Designing a minibinder for a Hymenobacter TNase-like domain

This site poses two chemical problems at once: exposed strand edges need backbone hydrogen-bond partners, while the neighbouring surface mixes aromatic rings with charged arginines. The target is a TNase-like domain-containing protein from Hymenobacter, possibly just one domain of it, and the binder has 91 residues. Nothing here is measured in a lab, as structures and outcomes alike are computed.

Target sequence: MERVVDADTYEVATAGGRARVRLLGVDAPEADQPFGPEATALVGALLRRQYVWVQVRGRDLYGRHLAAVRLRPAAFSPAGPVALDSVLVVRGWAWAYEPDRATARRLAEQQLAQRTGRGLWQCPQPIEPRLWRGLDTETKRRNRGGCPRLQASR

Starting binder: GKEKLLKQAKRLRKIAKEGNLNPSPGLAAIFSTKQIKKSADAMANALEEALEEGDEEDADVLYELGQEFIDAAANGKDSPDGSLVLPAKII

Computed backbone of the complex, before any changes:
């Protein structure tokens, strides 16, 4: 049975069993959105079989732990950040979630990813996932092919 | 930096083995004594792996997270912001 993994939502094993974690500080492209499947695969590859530190700060209405997540350092990535939300934003795998002052550094990291065309920012007209979720079927259909670079890499 | 992580890992192993617990209200609400011991052992494993790879800047962050868990497990103290630090493995 294949597990559904979002780029900002993970299933983890704890001593209390399996739990779902929603990463604070980011909003990842939806599964039907340009770059969405790619972001999920990239985060999955990054996190596969790793221990992480989950700092739970709340629960949402769906029973997910709202959390900050930290990675162990990588031996061959000496400048890499240990905060998972920073990793996602710096690489262009997710949007910074902007509503508070605590994300100001994330916004600067997003701007750098945008200027350098990283991840989802290689796509010419990216749509915020929150706005995407509100689009009707016809509008989504017209915008699904909005990342020609990904299609060309086939 | 790394010396304090090694010392912390030894402390976590002792919690896992001996079970001298004083769980905080927040931790006791979600984990039994057995689960707290298992979490302590898992966190010690993760810290020892990080010691083999880590740099000094990351050691301070990891140490603070480990101390939050130890405070909740052994010293009856929840984090001031209400957060709980848990070791976990991505599946």
């Amino acid at each position: 049975m294949e597990r559904v993994v979002d780029a900002d939502t993970y299933e983890v094993a704890t001593a209390g069993g399996r739990a779902r974690v929603r990463l604070l500080g980011v909003d990842a492209p939806e599964a039907d959105q340009p770059f969405g499947p790619e972001a999920t695969a990239l985060v999955g590859a990054l996190l596969r079989r790793q221990y992480v530190w989950v700092q739970v700060r709340g629960r949402d209405l769906y029973g997910r732990h709202l959390a900050a997540v930290r990675l162990r350092p990588a031996a061959f990535s000496p400048a890499g950040p240990v905060a998972l939300d920073s990793v996602l934003v710096v690489r262009g795998w997710a949007w910074a979630y902007e509503p508070d002052r605590a994300t100001a550094r994330r916004l600067a990291e997003q701007q750098l990813a945008q200027r350098t065309g990283r991840g989802l920012w290689q796509c010419p007209q990216p749509i915020e996932p929150r706005l995407w979720r509100g689009l009707d079927t016809e509008t989504k259909r017209r915008n699904r092919g909005g990342c020609p670079r990904l299609q060309a890499s086939r | 930096g790394k010396e304090k992580l090694l010392k912390q890992a030894k402390r976590l192993r002792k919690i896992a083995k001996e079970g001298n617990l004083n769980p905080s209200p927040g931790l006791a609400a979600i984990f039994s004594t057995k689960q707290i011991k298992k979490s302590a052992d898992a966190m010690a494993n993760a810290l020892e792996e990080a010691l083999e790879e880590g740099d000094e800047e990351d050691a301070d962050v990891l140490y603070e997270l480990g101390q939050e868990f130890i405070d909740a497990a052994a010293n009856g103290k929840d984090s001031p912001d209400g957060s709980l630090v848990l070791p976990a493995k991505i599946i």

Initially, the binder's tail, L84 to I91, pairs its backbone with two target segments, Q50 to V56 and E11 to A13. The binder's third and fourth helices surround the target's W53 with M43, A46, L47, L62 and L65. Each candidate is built on the best design so far and compared with it, and its edits carry forward only if it improves on that design.

The first candidate combines S39A, L62F and A88R, and its predicted grip on the target loosens. Binder S39 only grazes target A15, L62 rests on target W53, and A88 sits against target V12 within the paired strand. The variant has no reliably modelled placement. Arginine may be too large for position 88, but any of the edits could be responsible.

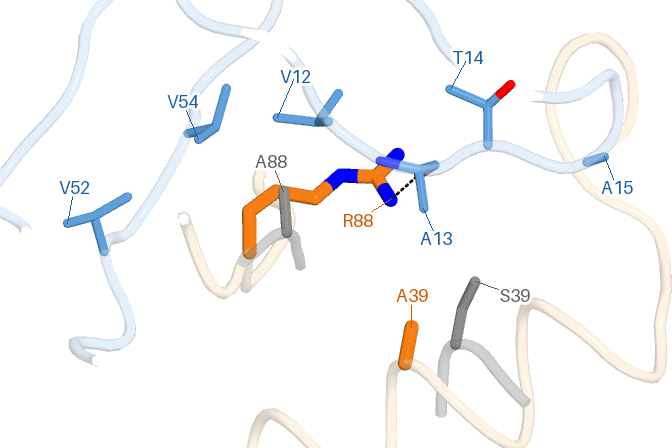
A88R and S39A near target V12, A15 and V52, with old side chains gray, new ones orange and target residues blue. Throughout, dashed lines are the polar contacts of just the one model drawn; some don't hold up in repeat predictions, and the text doesn't count them.

For the binder carrying E53A, D58E and I91N, predicted association is disfavored. Alanine cannot keep binder E53's salt bridge to target R72. The other edits lengthen binder D58, beside target P73 and V82, and make a polar residue of I91, which lies against target R3, V12 and their neighbours. No dependable complex emerges to separate these effects.

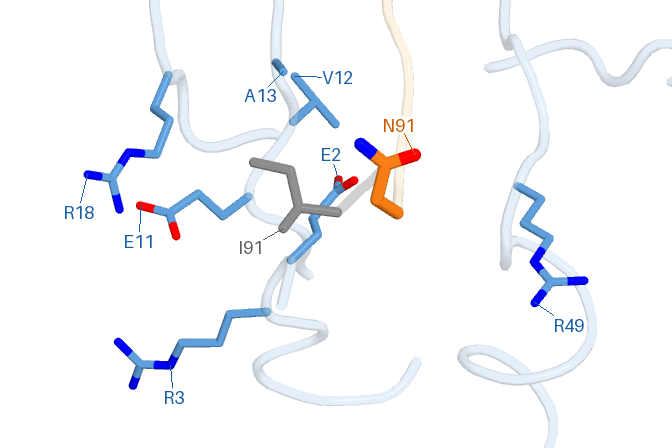
I91N beside target E2, R3, E11 and V12.

Next come Q35R, L47V and L65F, and predicted affinity decreases. Binder Q35 touches target A15, while both leucines touch target W53. Shrinking one and enlarging the other may spoil the fit around that ring, though the new arrangement is too uncertain to tell.

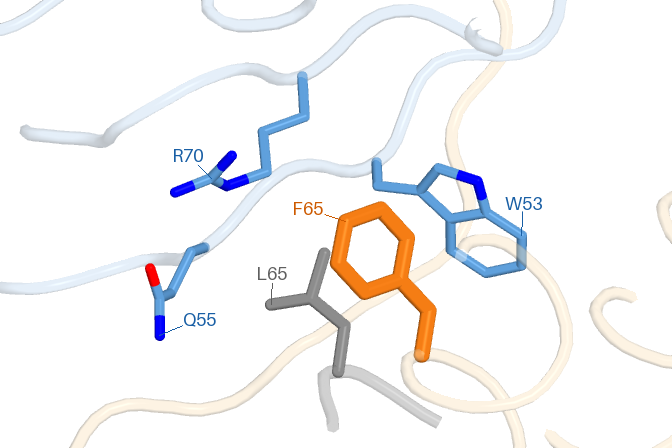
L65F near target W53, Q55 and R70.

The binder is altered by E53Y, L65T and L84V, leaving its predicted grip about as it was. Binder Y53 trades the salt bridge with target R72 for contact with A74. Binder T65 still reaches target W53 but not R70, and V84 keeps the backbone bond to target V56. That salt bridge therefore looks dispensable, at least in this combination. The edits are not kept.

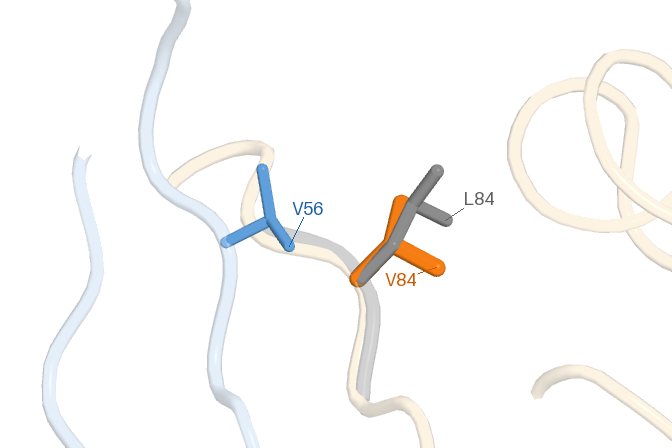
L84V beside target V56.

With E49Q and E53R, the modelled grip loosens. Binder E49 skims target Y51 and R72, and E53 pairs with R72. Removing both negative charges and adding a positive one near that arginine could cause repulsion, but there is no trustworthy pose to check.

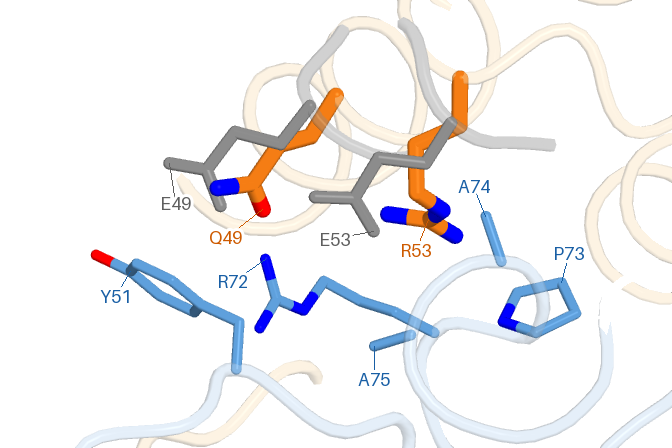
E53R and E49Q near target Y51, R72 and P73.

For S83A with P87D, computed association is less favorable. Alanine lacks the hydroxyl that lets binder S83 hydrogen-bond to target Q55. Binder P87 has only glancing contact with target A13, T14 and V52, though its ring may help shape the tail. The variant's position remains unresolved.

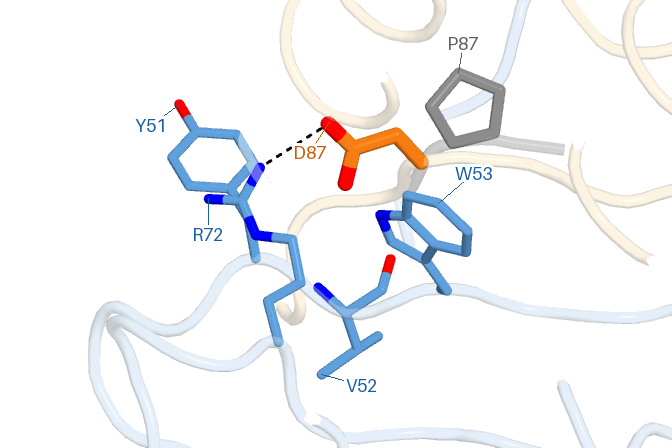
P87D near target Y51, V52 and W53.

The next candidate has D55E and I91N, and predicted affinity increases. Binder residue 55 stays at the fringe, near target P73. Binder N91 gives up isoleucine's broad packing and backbone bond to target E11, touching E2 instead. Meanwhile binder I90 gains contact with target V12 and a backbone bond to R49, so the tail may simply settle better. Both edits carry forward, although I91N fared worse with other partners.

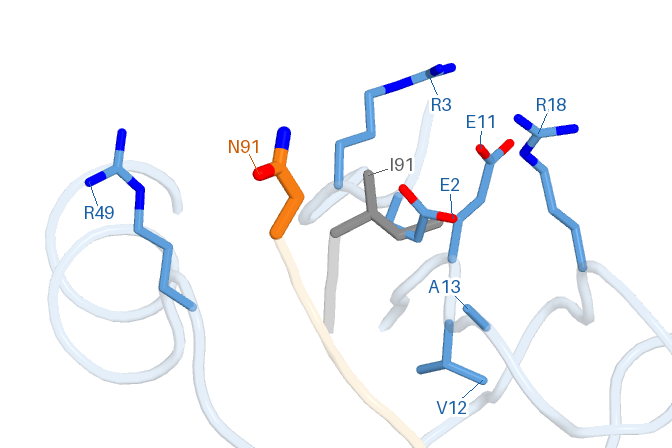
I91N among target E2, R3, V12 and R49.

Altering the binder by D58E and V85P greatly loosens its predicted grip. Binder D58 rests against target P73 and V82, and V85 against target Q55. Glutamate adds length, and proline restricts the backbone, but without a credible pose neither can be singled out.

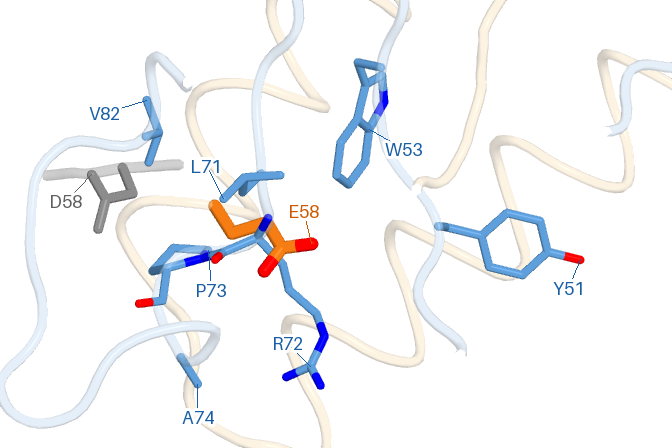
D58E near target R72, P73 and V82, with the variant laid onto the earlier design's pose.

The modelled grip of the V61M and P87L variant loosens. Binder V61 only just reaches target R70 and V82, and P87 brushes the paired target strands. Both replacements are larger and more flexible, and no clear complex forms in the model. As this is another setback involving P87, its rigidity may matter.

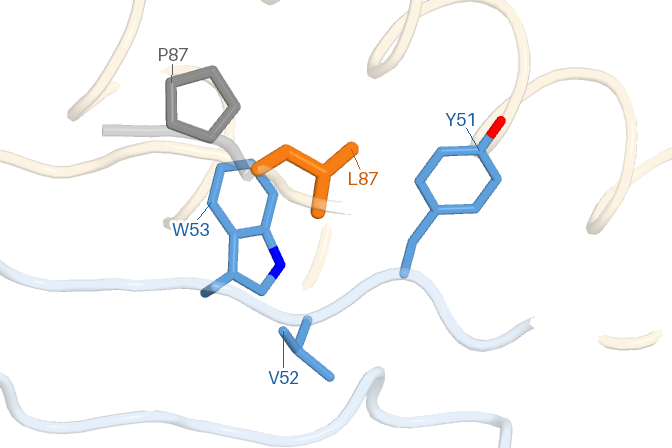
P87L near target Y51, V52 and W53.

For the binder carrying V61F and V85P, predicted association is strongly favored. Where valine hardly touched, binder F61 lies against target W53, R70, L71, R72, P73 and V82. A broad, rigid ring plausibly fills this hollow between aromatic, proline and arginine side chains. Binder P85 touches the target only lightly, while E49 gains a hydrogen bond to target Y51. The contacts point toward F61, though it is not tested alone. Both edits carry forward.

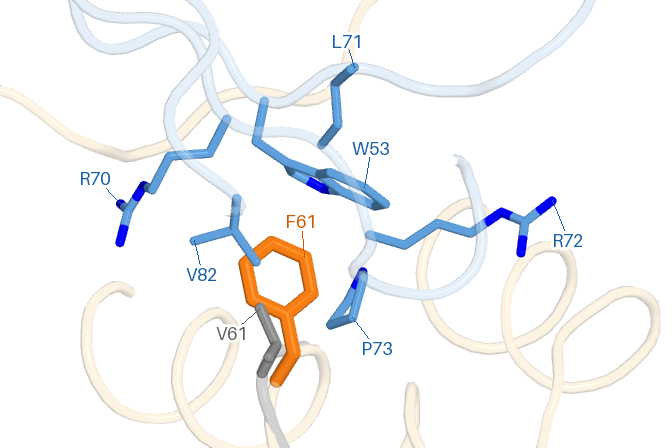
V61F among target W53, R70, P73 and V82, with the old binder laid onto the new pose.

With A46V and L86I, predicted affinity falls sharply. Binder V46 adds target W53 to alanine's contact with Y51, and I86 adds target T14 while keeping its backbone bond to V54. However, binder E49 loses its hold on target Y51. Extra bulk at 46, one helical turn away, may displace it.

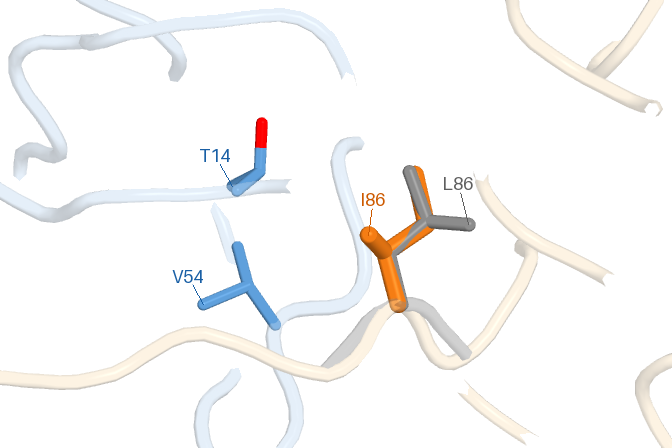
L86I beside target T14 and V54.

The binder is altered by E68K and A88E, and its expected grip is much loosened. Lysine reverses the charge of binder E68, which forms a salt bridge with target R70. Glutamate at 88 puts a larger, charged group where alanine meets target V12. Either could be costly, and the model finds no convincing placement.

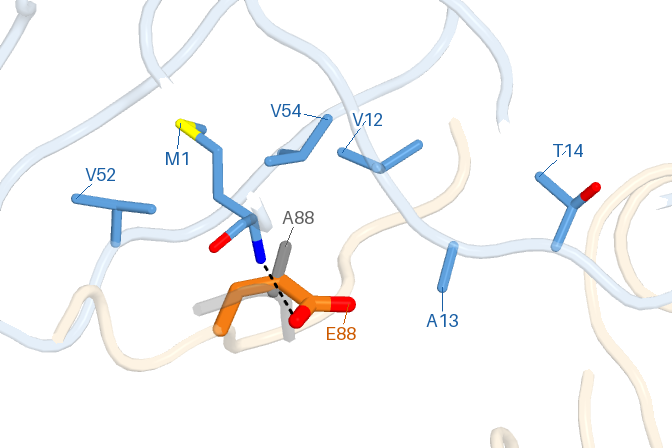
A88E near target V12, V52 and V54.

The predicted grip of the I30L and A42E variant loosens. Binder position 30 makes no lasting target contact with either residue, and 42 shifts from grazing target A15 to grazing Y51. Binder E53 regains its salt bridge to target R72, but E49 loses its hydrogen bond to target Y51, possibly a poor exchange.

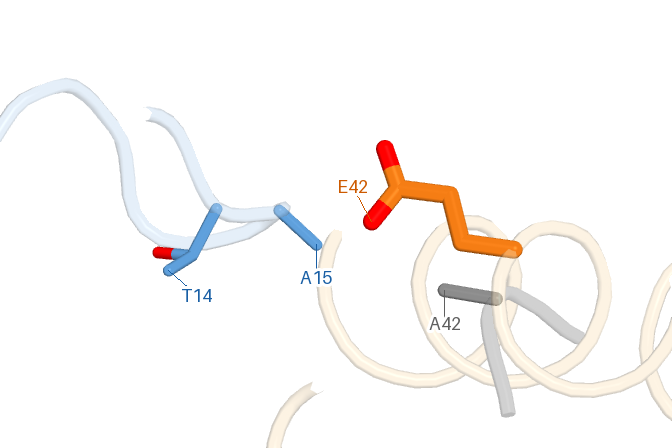
A42E near target T14 and A15.

For D58E with D81K, computed association is strongly disfavored. By now binder D58 forms a salt bridge with target R72 and a hydrogen bond to the backbone of A74, while binder D81 pairs with target R57. Lengthening one acid and reversing the other's charge could disrupt both sites, though the resulting pose is uncertain.

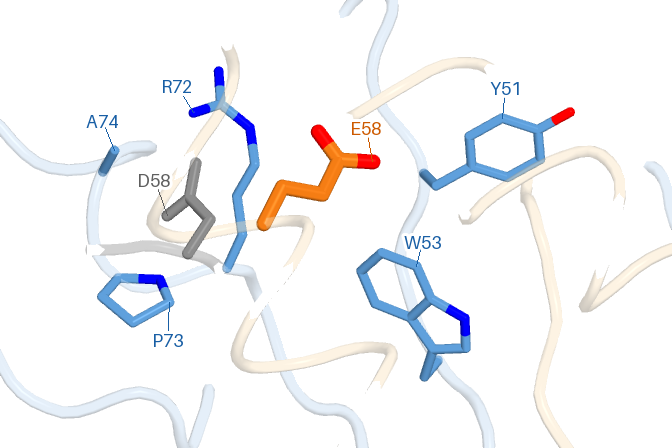
D58E near target R72, P73 and A74, with the variant laid onto the earlier design's pose.

With L6K, D58E and P85I, predicted affinity drops steeply, and no reliable complex appears. Binder L6 lies outside the interface and P85 only brushes target V54, Q55 and R70, whereas D58 holds target R72 and A74. Every candidate containing D58E has fared worse, suggesting that aspartate's shorter reach matters, although the edit never appears alone.

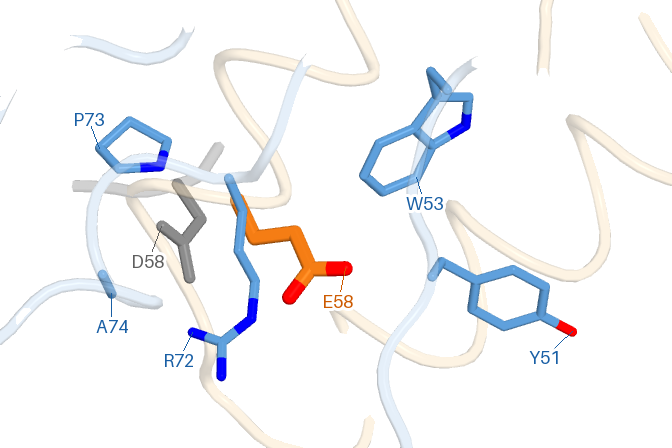
D58E near target Y51, R72 and A74, with the variant laid onto the earlier design's pose.

Altering the binder by A46Q and A88M greatly loosens its modelled grip. Binder Q46 still touches target Y51, and M88 reaches beyond target V12 to E2 and V54. Yet binder M43 comes away from target W53, and E49 from Y51. The larger side chains may be wedging the helix off the target.

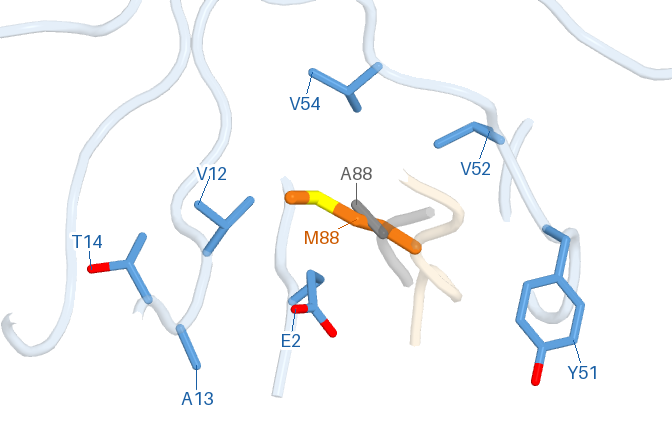
A88M among target E2, V12 and V54.

The predicted grip of the G26K, S39Y and L86I variant tightens. Binder position 26 stays out of contact. Binder Y39 reaches the target's A15 and G16, which serine did not, and I86 again adds target T14. A flat ring may suit this loop of small residues, but the gain belongs to the group. All three edits carry forward, and this result makes A46V the likelier cause of the earlier setback with L86I.

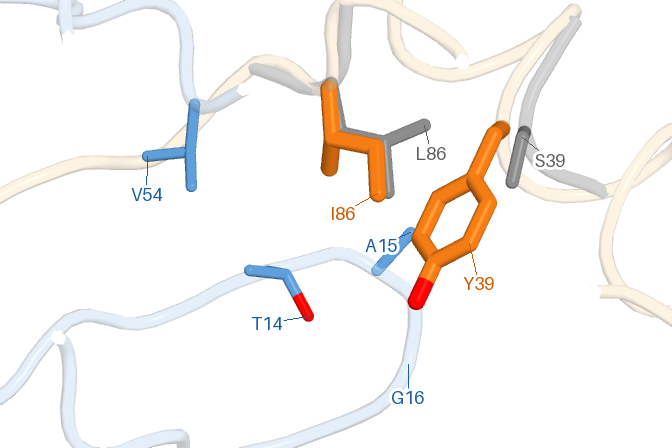
L86I and S39Y beside target T14, A15, G16 and V54.

For the binder carrying A46V, F61V and E68R, predicted association is strongly disfavored. Binder V61 touches target P73, G80 and P81, abandoning most of phenylalanine's hollow. Binder R68 replaces a salt bridge with like charges close together at target R70. Binder V46 still touches target Y51, but E49 loses it, as in every candidate that enlarges position 46.

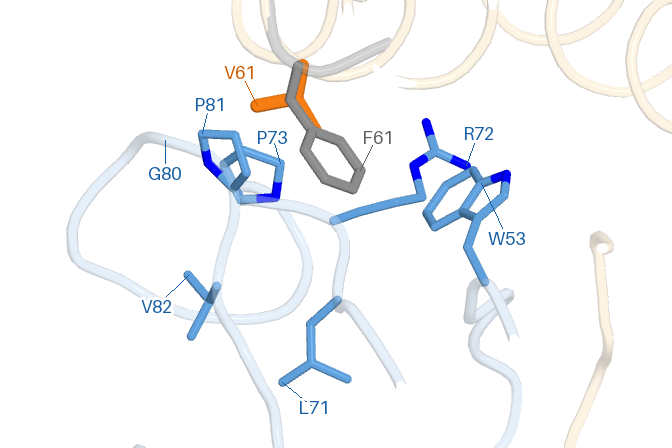
F61V near target W53, P73, G80 and P81.

The best design overall carries G26K, S39Y, D55E, V61F, V85P, L86I and I91N. It is predicted to bind far better than the start, with a confidently modelled interface.

Final binder: GKEKLLKQAKRLRKIAKEGNLNPSPKLAAIFSTKQIKKYADAMANALEEALEEGEEEDADFLYELGQEFIDAAANGKDSPDGSLPIPAKIN

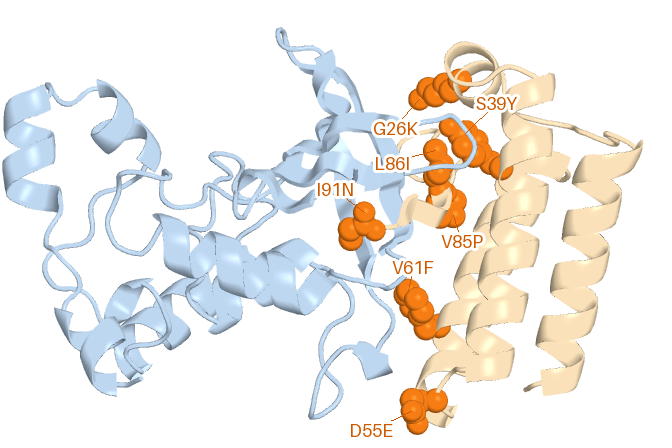
The final complex, with the target pale blue, the binder pale orange and side chains that differ from the start as orange spheres.

The predictions favor a binder whose tail, at positions 86 to 90, pairs its backbone with target V54, V52, A13 and R49. They favor phenylalanine at binder 61 between target W53 and P73, with hydrophobic M43, L62 and L65 covering W53, and possibly tyrosine at binder 39 over target A15 and G16. Around this core, they favor acids on the binder: D58 for target R72, E68 for R70, D81 for R57 and E49 for Y51.

On the evidence of combined edits, the predictions argue against enlarging binder A46 or A88, lengthening D58, replacing P87, or putting positive charges opposite the target's arginines. An added contact seems to help only when the existing fit around target Y51 and W53 survives it.